The binder covered a patch on the regulator of nucleoside diphosphate kinase from Flavobacteriaceae. The patch was formed by a helix carrying acidic, basic and nonpolar side chains, nearby strands and loops, and a short helical stretch bearing adjacent arginines. The binder was a helical protein of 89 residues that met this surface mainly with its first and second helices.

Target sequence: MSKNVILTTGIYDMIKDHVRRKKVTKQEEELLLLELKDAKQVLRRDLPNDVVTVNRRVKIKDYTENKEKEYTFVATTKTNNKKGKLSILCDVAVATIGRQVGDIINWPFKDGERKLEILTVENI

Starting binder sequence: MEEARRIAREFFRAYEDKEGQGFYELLFLIYDEFEDRRDAGERQVALDKARALLRKFRASAEGDPALREKRARAFEVFERFIAEMERLQ

The predicted pose of the binder on its target:
Amino acid sequence: MSKNVILTTGIYDMIKDHVRRKKVTKQEEELLLLELKDAKQVLRRDLPNDVVTVNRRVKIKDYTENKEKEYTFVATTKTNNKKGKLSILCDVAVATIGRQVGDIINWPFKDGERKLEILTVENI
Amino acid sequence: MEEARRIAREFFRAYEDKEGQGFYELLFLIYDEFEDRRDAGERQVALDKARALLRKFRASAEGDPALREKRARAFEVFERFIAEMERLQ
């Protein structure tokens, strides 16, 4: 099932720039370019509360490792790994940004394909 | 919006500075805030944030003439981006 990601304009531009600068793998690039082509671009106020985006706390189930992890995706200059604040452009963020609670993502990470599910999204 | 995006695309061609990348990431997030505006107060807050961010960006190269020269294009693009936000209200 193909579902469009939902992005604000700023996040859309950040992801597009990240791809243009060759910061992702070839397989990731192909997927991201397709996602960006069909992305729903919305204003911040129209972004659903359960969509993964910057400054939201996200819990993600990794079915490949059978683990749940919690992240807060932030601007690259505001990262803090000890507090779970990862770059909005890190690999797990790139795989999940714009997805909604309940979405299932199969993503070709460098270490292999992983199946992820967005469990919760909380505004901070 | 279309003009601000055109300015940003030109910036990407000129820019290979990891520290400077963080500044424009924040500018794009401020623009999301600006675009989201419901009233003049929220719009002005975003503009003030963008101006403050440019001051920090310039200050990060103050006292380093080589870095300031390297970033001259980025400062110009940043200024043009803010000017477009001002034109849009």

Each variant carried one or more swaps in the binder, and was built from and compared with the running best, initially the starting design. Nothing was measured in a laboratory: every structure and outcome was a computed prediction.

## Variant 1: Ala4 to Leu

Given the swap of Ala4 to Leu in the binder's first helix, predicted binding rose sharply. Neither side chain had a lasting contact with the target. Small shifts appeared elsewhere, with the binder's Arg5 settling against the target's Asp13 and its Phe12 against the target's Arg21. Leucine may have steadied the binder's own fold, but the contacts did not explain so large a gain. This variant became the running best.

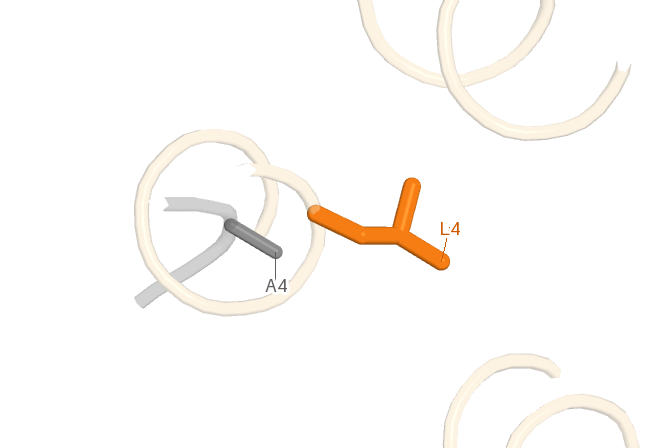
Ala4 to Leu, with the old side chain gray and the new one orange; target residues, blue in close-ups, are too distant to appear here. These views use one predicted model apiece and draw its polar contacts as dashes; only those that persist from model to model count as bonds in the text.

## Variant 2: Tyr31 to Asn

When Tyr31 to Asn was engineered into the second helix, the binder was predicted to be a looser partner. The tyrosine had rested against the target's Thr9, whereas the shorter asparagine made no lasting contact. The binder's Arg5 also lost its hold on the target's Asp13 and Gln41, suggesting that the ring helped seat this part of the interface. Tyr31 stayed.

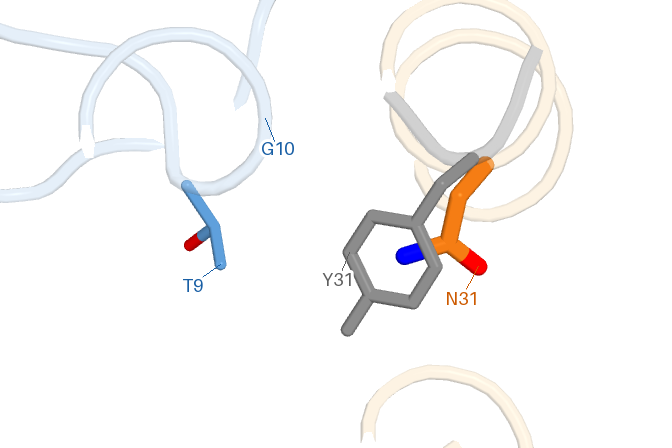
Tyr31 to Asn, beside the target's Thr9 and Gly10.

## Variant 3: Glu25 to Asn and Leu26 to Glu

The variant with Glu25 to Asn and Leu26 to Glu, both in the second helix, was modelled as about as good a binder as the running best. Asn25 still touched the target's Met14 and hydrogen-bonded to its Thr76 side chain, but no longer reached the Thr76 backbone or Leu89. Glu26 remained against the target's Ala75 and added a hydrogen bond to Thr77. Losses and gains may have cancelled, or each may have mattered little. Neither swap was kept.

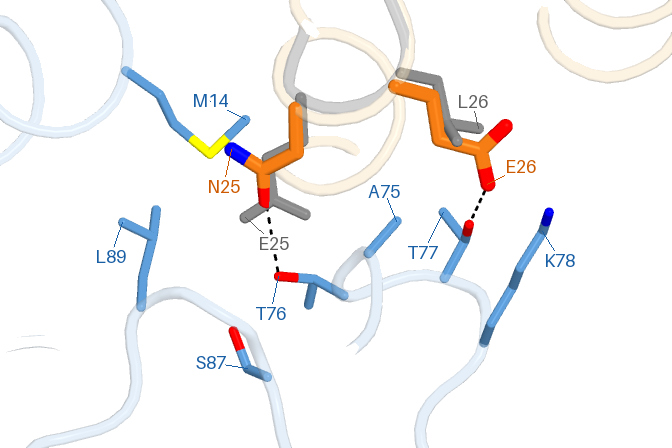
Glu25 to Asn and Leu26 to Glu, with target residues including Met14, Ala75, Thr76, Thr77 and Leu89.

## Variant 4: Arg5 to His and Phe12 to Asp

With Arg5 to His and Phe12 to Asp in place on the first helix, predicted binding fell steeply. Arg5 had lain against the target's Thr9, formed a salt bridge with Asp13 and hydrogen-bonded to Gln41; histidine offered only a hydrogen bond to Asp13. Asp12 gained a salt bridge to the target's Arg20 but put negative charge beside its Asp17. Either the lost ion pair or the new repulsion could have been responsible, and both swaps were discarded.

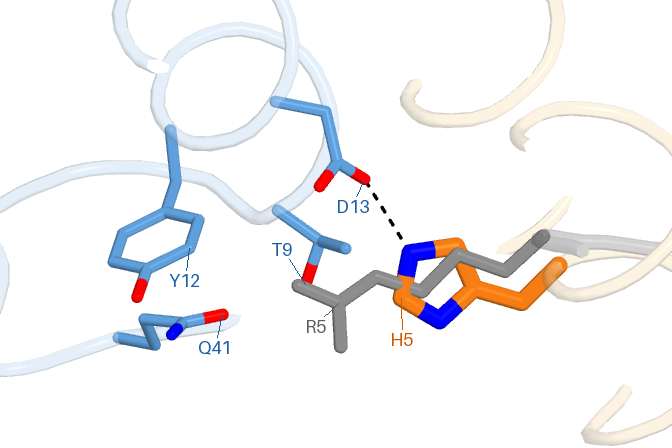
Arg5 to His, among the target's Thr9, Tyr12, Asp13 and Gln41.

## Variant 5: Leu26 to Ile

Computed binding, given Leu26 to Ile in the second helix, stayed about level. Both side chains leaned on the target's Ala75, a small nonpolar contact that seemed indifferent to where the chain branched. Leu26 was retained.

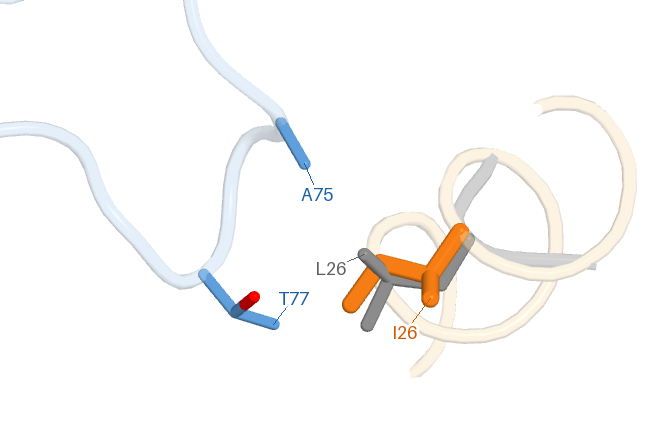
Leu26 to Ile, near the target's Ala75 and Thr77.

## Variant 6: Glu35 to Arg

Engineering Glu35 to Arg into the second helix left the binder an essentially unchanged partner in the prediction. Despite its opposite charge, arginine likewise hydrogen-bonded to the target's Thr9 and lay against Leu43, so the sign of the charge appeared unimportant. The binder's Arg5 lost its hydrogen bond to the target's Gln41 without evident net cost. The swap was not carried forward.

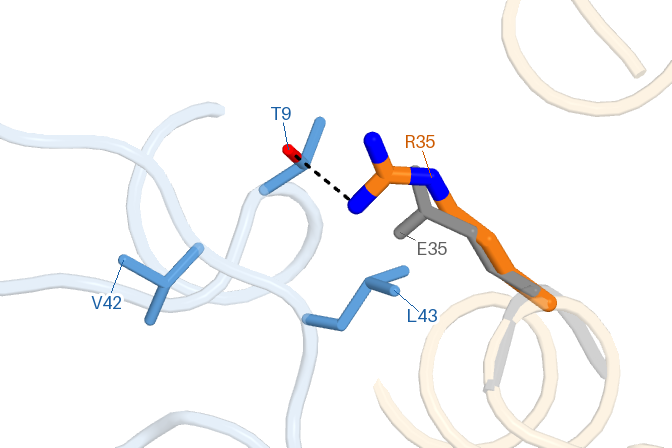
Glu35 to Arg, with the target's Thr9, Val42 and Leu43.

## Variant 7: Phe12 to Ala

The Phe12 to Ala variant was predicted to be a far better binder than the running best. The ring, projecting from the first helix, had pressed against the target's Asp17 and Arg21. Alanine gave up that packing, kept a backbone hydrogen bond to Arg21 and added one to the target's Arg20, while the binder's Tyr24 came to rest against Asp17. A bulky nonpolar group had probably hindered the fit to this charged surface. Ala12 joined Leu4 in the running best.

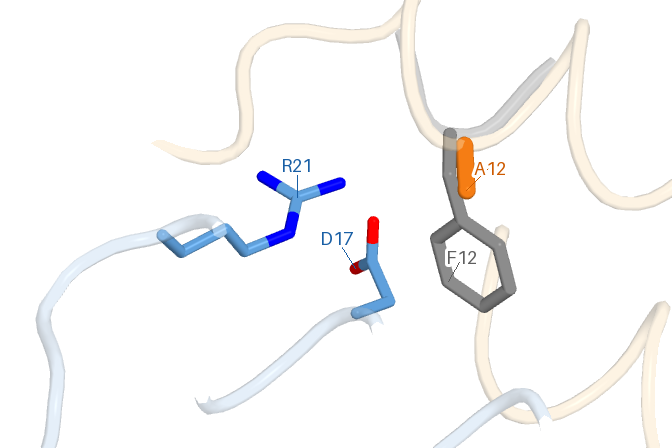
Phe12 to Ala, facing the target's Asp17 and Arg21.

## Variant 8: Leu26 to Glu and Asp32 to Glu

With Leu26 to Glu and Asp32 to Glu in the second helix, modelled binding held roughly level. Position 26 traded contact with the target's Ala75 for a hydrogen bond to Thr77. Asp32 had hydrogen-bonded to the target's Thr8 and the backbone of Thr9 and Gly10, at the start of a helix, where exposed amide groups welcome a carboxylate. Glu32 preserved that chemistry, bonding to Thr8 and the backbone of Gly10 and Ile11. It also formed a salt bridge with the target's Arg44, while the binder's Asp36 lost its own to that residue. Neither swap was adopted.

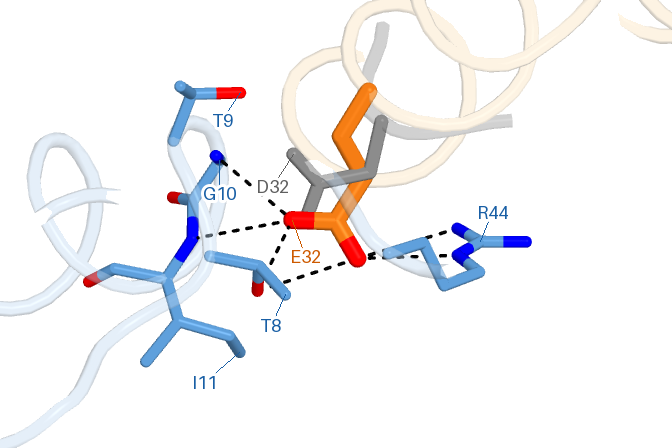
Asp32 to Glu, with the target's Thr8, Thr9, Gly10, Ile11 and Arg44.

## Variant 9: Ala12 to Glu

Given Ala12 to Glu in the first helix, predicted binding dropped. Glutamate formed salt bridges with the target's Arg20 and Arg21, but it also pressed against the like-charged Asp17. Repulsion and renewed crowding plausibly outweighed the ion pairs, which often contribute little when exposed to water. Ala12 remained.

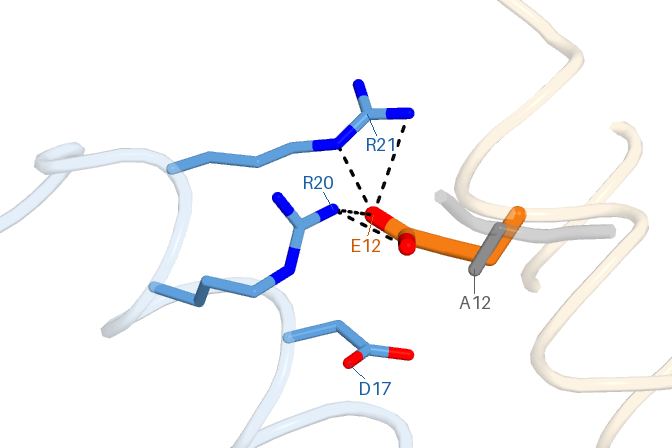
Ala12 to Glu, among the target's Asp17, Arg20 and Arg21.

## Variant 10: Ala12 to Gly and Val45 to Ala

When Ala12 to Gly and Val45 to Ala were built in, the binder was expected to be much the same partner. Glycine kept the backbone hydrogen bonds to the target's Arg20 and Arg21, consistent with position 12 working through its main chain. Position 45, in the binder's third helix, had no lasting target contact before or after. The running best stood.

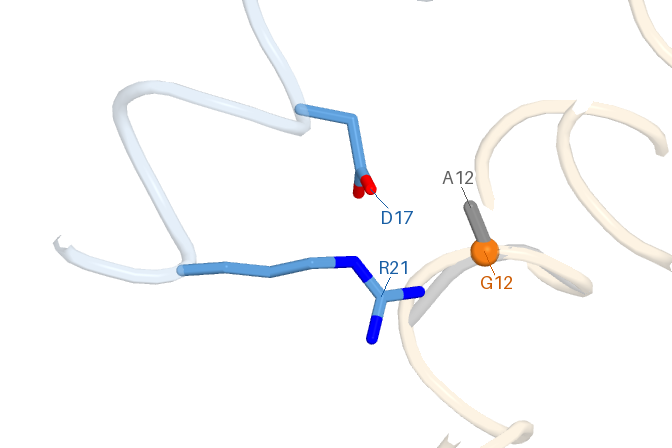
Ala12 to Gly, near the target's Asp17 and Arg21.

## Variant 11: Arg38 to Asn

The variant with Arg38 to Asn, in the loop after the second helix, was computed to bind about as well as the running best. The arginine had lain against the target's Arg45, which asparagine only grazed. That meeting of positive side chains was apparently worth little. The swap was set aside.

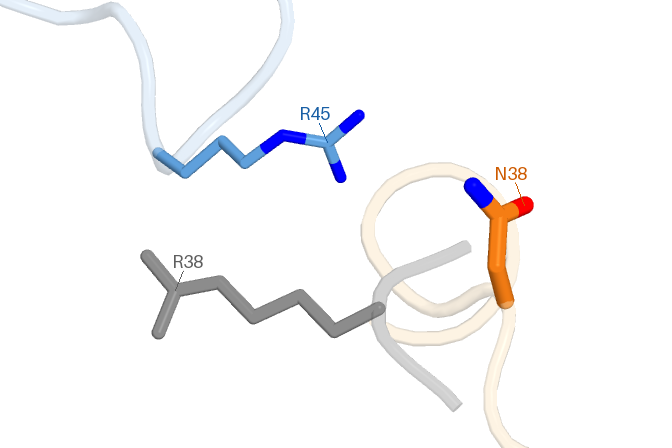
Arg38 to Asn beside the target's Arg45, with the old binder laid onto the new pose.

## Variant 12: Asp36 to Thr and Arg38 to Gln

With Asp36 to Thr at the end of the second helix and Arg38 to Gln in the following loop, predicted binding stayed about level. Threonine lost the salt bridges to the target's Arg44 and Arg45, yet kept contact with Arg44 and the backbone-mediated hydrogen bonds with Arg45. Gln38 scarcely reached Arg45. The ion pairs therefore seemed dispensable, at least in this combination. Neither swap was retained.

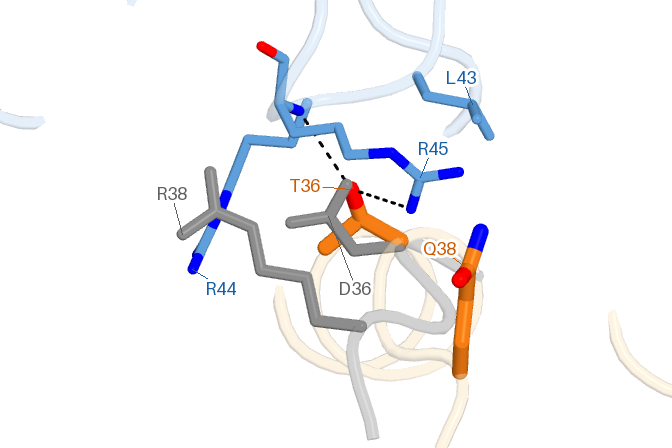
Asp36 to Thr and Arg38 to Gln, with the target's Leu43, Arg44 and Arg45.

## Variant 13: Phe28 to Ala and Arg37 to Ala

Modelled binding, given Phe28 to Ala in the second helix and Arg37 to Ala in the loop, rose. Phe28 had covered the target's Gly10, Asp13 and Met14, whereas alanine touched only Gly10. The binder's Tyr24 gained a hydrogen bond to the Asp13 backbone, and its Tyr15 side chain engaged the target's Arg21. Ala37 removed a positive charge from beside the target's Arg45. Easier seating, reduced repulsion or both could explain the gain, so neither swap could be credited alone. Both entered the running best.

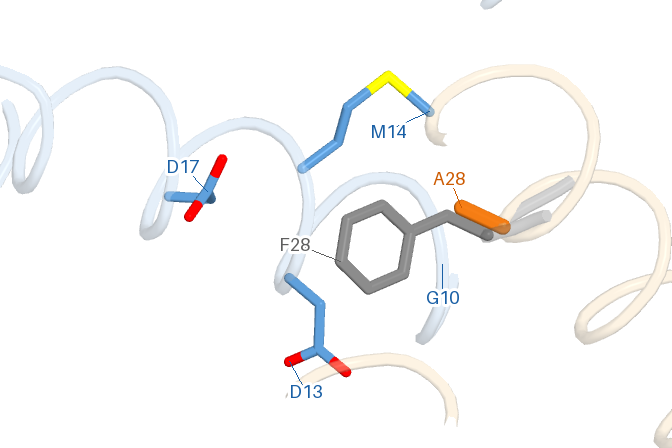
Phe28 to Ala, over the target's Gly10, Asp13, Met14 and Asp17.

## Variant 14: Ala28 to Leu

Once Ala28 to Leu was introduced, the binder was predicted to be a more or less unchanged partner. Leucine regained contact with the target's Asp13 and Met14, while the binder's Arg9 lost its salt bridge to Asp13 and its Tyr24 lost the bond to that residue's backbone. Added packing may have offset the lost polar contacts. Ala28 was kept.

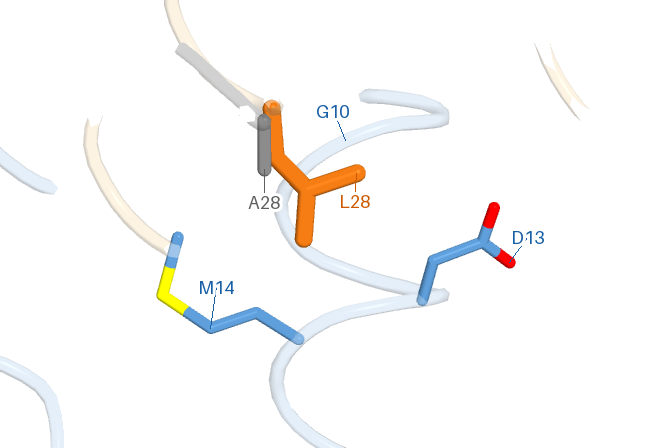
Ala28 to Leu, with the target's Gly10, Asp13 and Met14.

## Variant 15: Gln21 to Ser and Asp32 to Met

The variant with Gln21 to Ser and Asp32 to Met, both in the second helix, was a worse predicted binder than the running best. Either residue at position 21 merely skimmed the target. Methionine lay against the target's Thr8, Gly10 and Ile11 but lacked aspartate's hydrogen bonds to the start of that helix. This loss was the likelier cause, although neither swap was tested alone. Both were dropped.

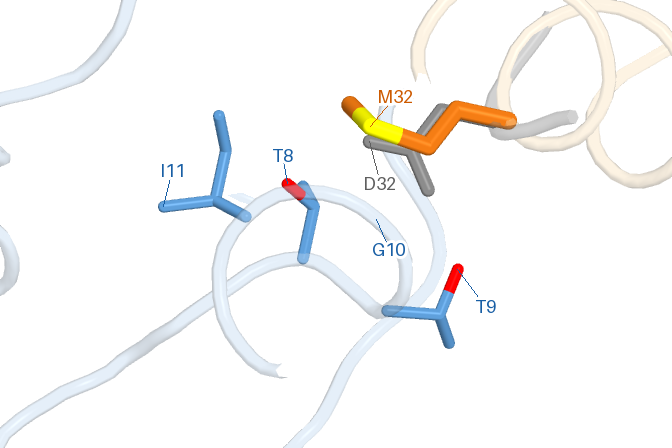
Asp32 to Met, beside the target's Thr8, Thr9, Gly10 and Ile11.

## Variant 16: Ala12 to Asp and Glu33 to Trp

With Ala12 to Asp in the first helix and Glu33 to Trp in the second, computed binding fell. Asp12 paired with the target's Arg20 and Arg21 while crowding its acidic Asp17, much as Glu12 had done. Trp33 rested against the target's Arg44, like the residue it replaced. The resemblance to variant 9 pointed to position 12, though a cost from tryptophan could not be excluded. Neither swap went forward.

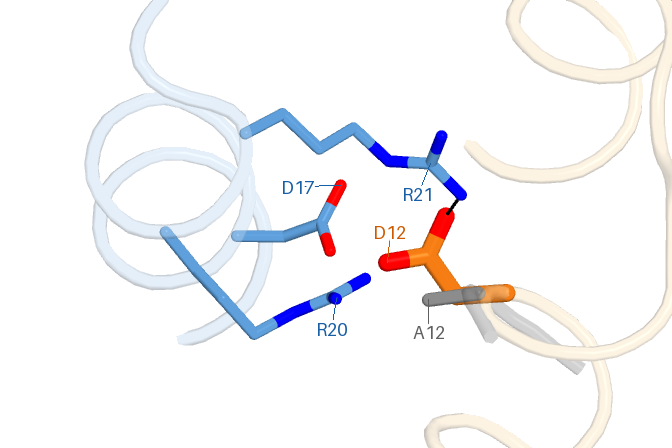
Ala12 to Asp, facing the target's Asp17, Arg20 and Arg21.

## Variant 17: Asp32 to Pro

Predicted binding, given Asp32 to Pro, dropped sharply. The hydrogen bonds to the target's Thr8 and the backbone of Thr9 and Gly10 vanished, and proline touched only the target's Arg44. Proline also lacks an amide hydrogen and may have strained the binder's second helix, adding to the cost of losing the carboxylate. Asp32 stayed.

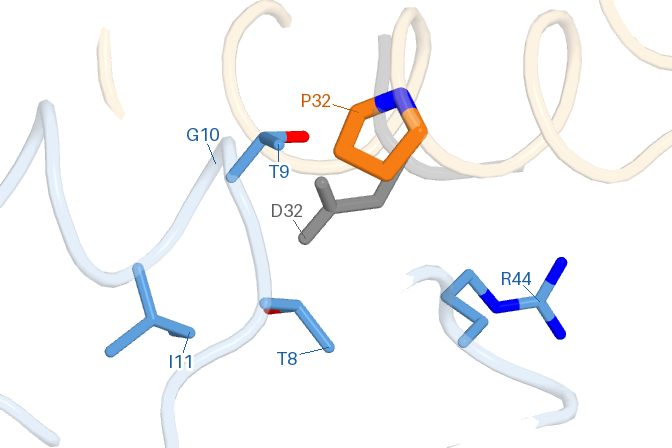
Asp32 to Pro, with the target's Thr8, Thr9, Gly10, Ile11 and Arg44.

## Variant 18: Glu35 to Met and Asp36 to Thr

When Glu35 to Met and Asp36 to Thr were engineered into the end of the second helix, the binder was modelled as a similar partner. Met35 lost the hydrogen bond to the target's Thr9 and only brushed Leu43 and Arg45. Thr36 again gave up the salt bridges while preserving the backbone-mediated bonds with Arg45. This end of the helix appeared tolerant, and the running best was unchanged.

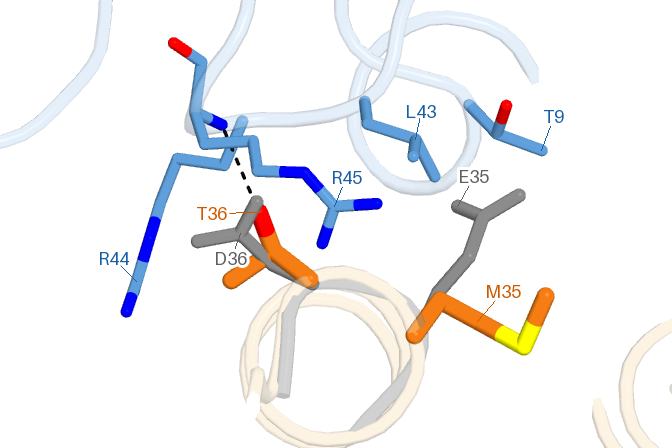
Glu35 to Met and Asp36 to Thr, near the target's Thr9, Leu43, Arg44 and Arg45.

## Variant 19: Asp36 to Gly

The Asp36 to Gly variant was expected to be about as good a binder as the running best. Glycine retained only the hydrogen bond from its backbone to the target's Arg45, and the backbone of the binder's Ala37 formed another. This lone swap supported the inference that the acidic side chain added little. It was not adopted.

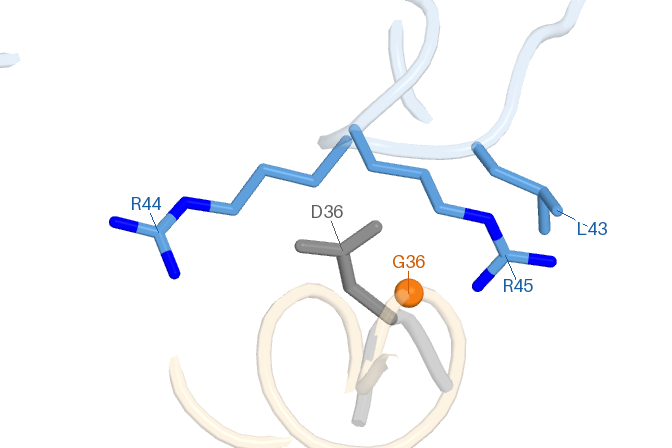
Asp36 to Gly, beside the target's Leu43, Arg44 and Arg45.

## What the predictions favored

The best design overall was variant 13, which carried Ala4 to Leu, Phe12 to Ala, Phe28 to Ala and Arg37 to Ala. It was predicted to bind far better than the start, with a confidently modelled interface.

Final binder sequence: MEELRRIAREFARAYEDKEGQGFYELLALIYDEFEDARDAGERQVALDKARALLRKFRASAEGDPALREKRARAFEVFERFIAEMERLQ

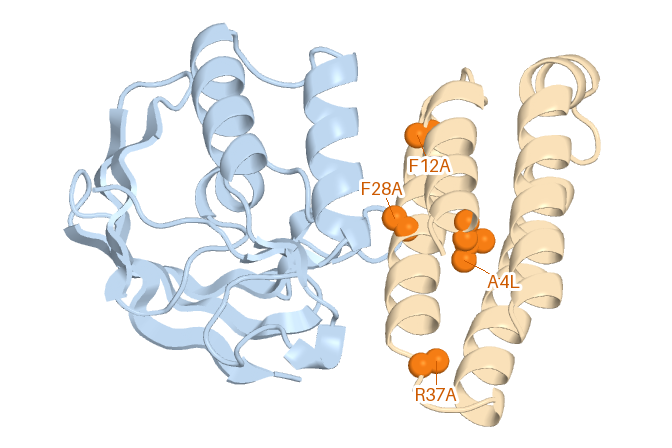
The whole final complex, with the target pale blue, the binder pale orange and the side chains that differ from the start as orange spheres.

The predictions favored a carboxylate at binder position 32, bonded to the target's Thr8 and the start of the adjoining helix. Aspartate served, and glutamate was tolerated in a paired swap, whereas variants with methionine or proline fared worse. Tyrosine was preferred to asparagine at position 31. The salt bridge from the binder's Arg5 to the target's Asp13 also looked worth keeping, although it was never tested alone.

At binder position 12, the predictions favored a small, uncharged residue whose backbone could bond to the target's Arg21. An aromatic ring or an acid beside the target's Asp17 was best avoided, even when the acid brought new salt bridges. Leucine was strongly preferred to alanine at binder position 4, for reasons the contacts did not reveal. Replacing the binder's Phe28 and Arg37 together with alanine helped, and position 28 also accepted leucine.

Binder positions 26, 35, 36 and 38 tolerated the replacements tried, as did position 25 in a paired swap. The binder's Tyr24 and Leu29 lay against the target's Met14 but were never varied. Overall, the predictions favored preserving the polar anchors on the target's helix and leaving its charged face uncrowded over simply adding contacts.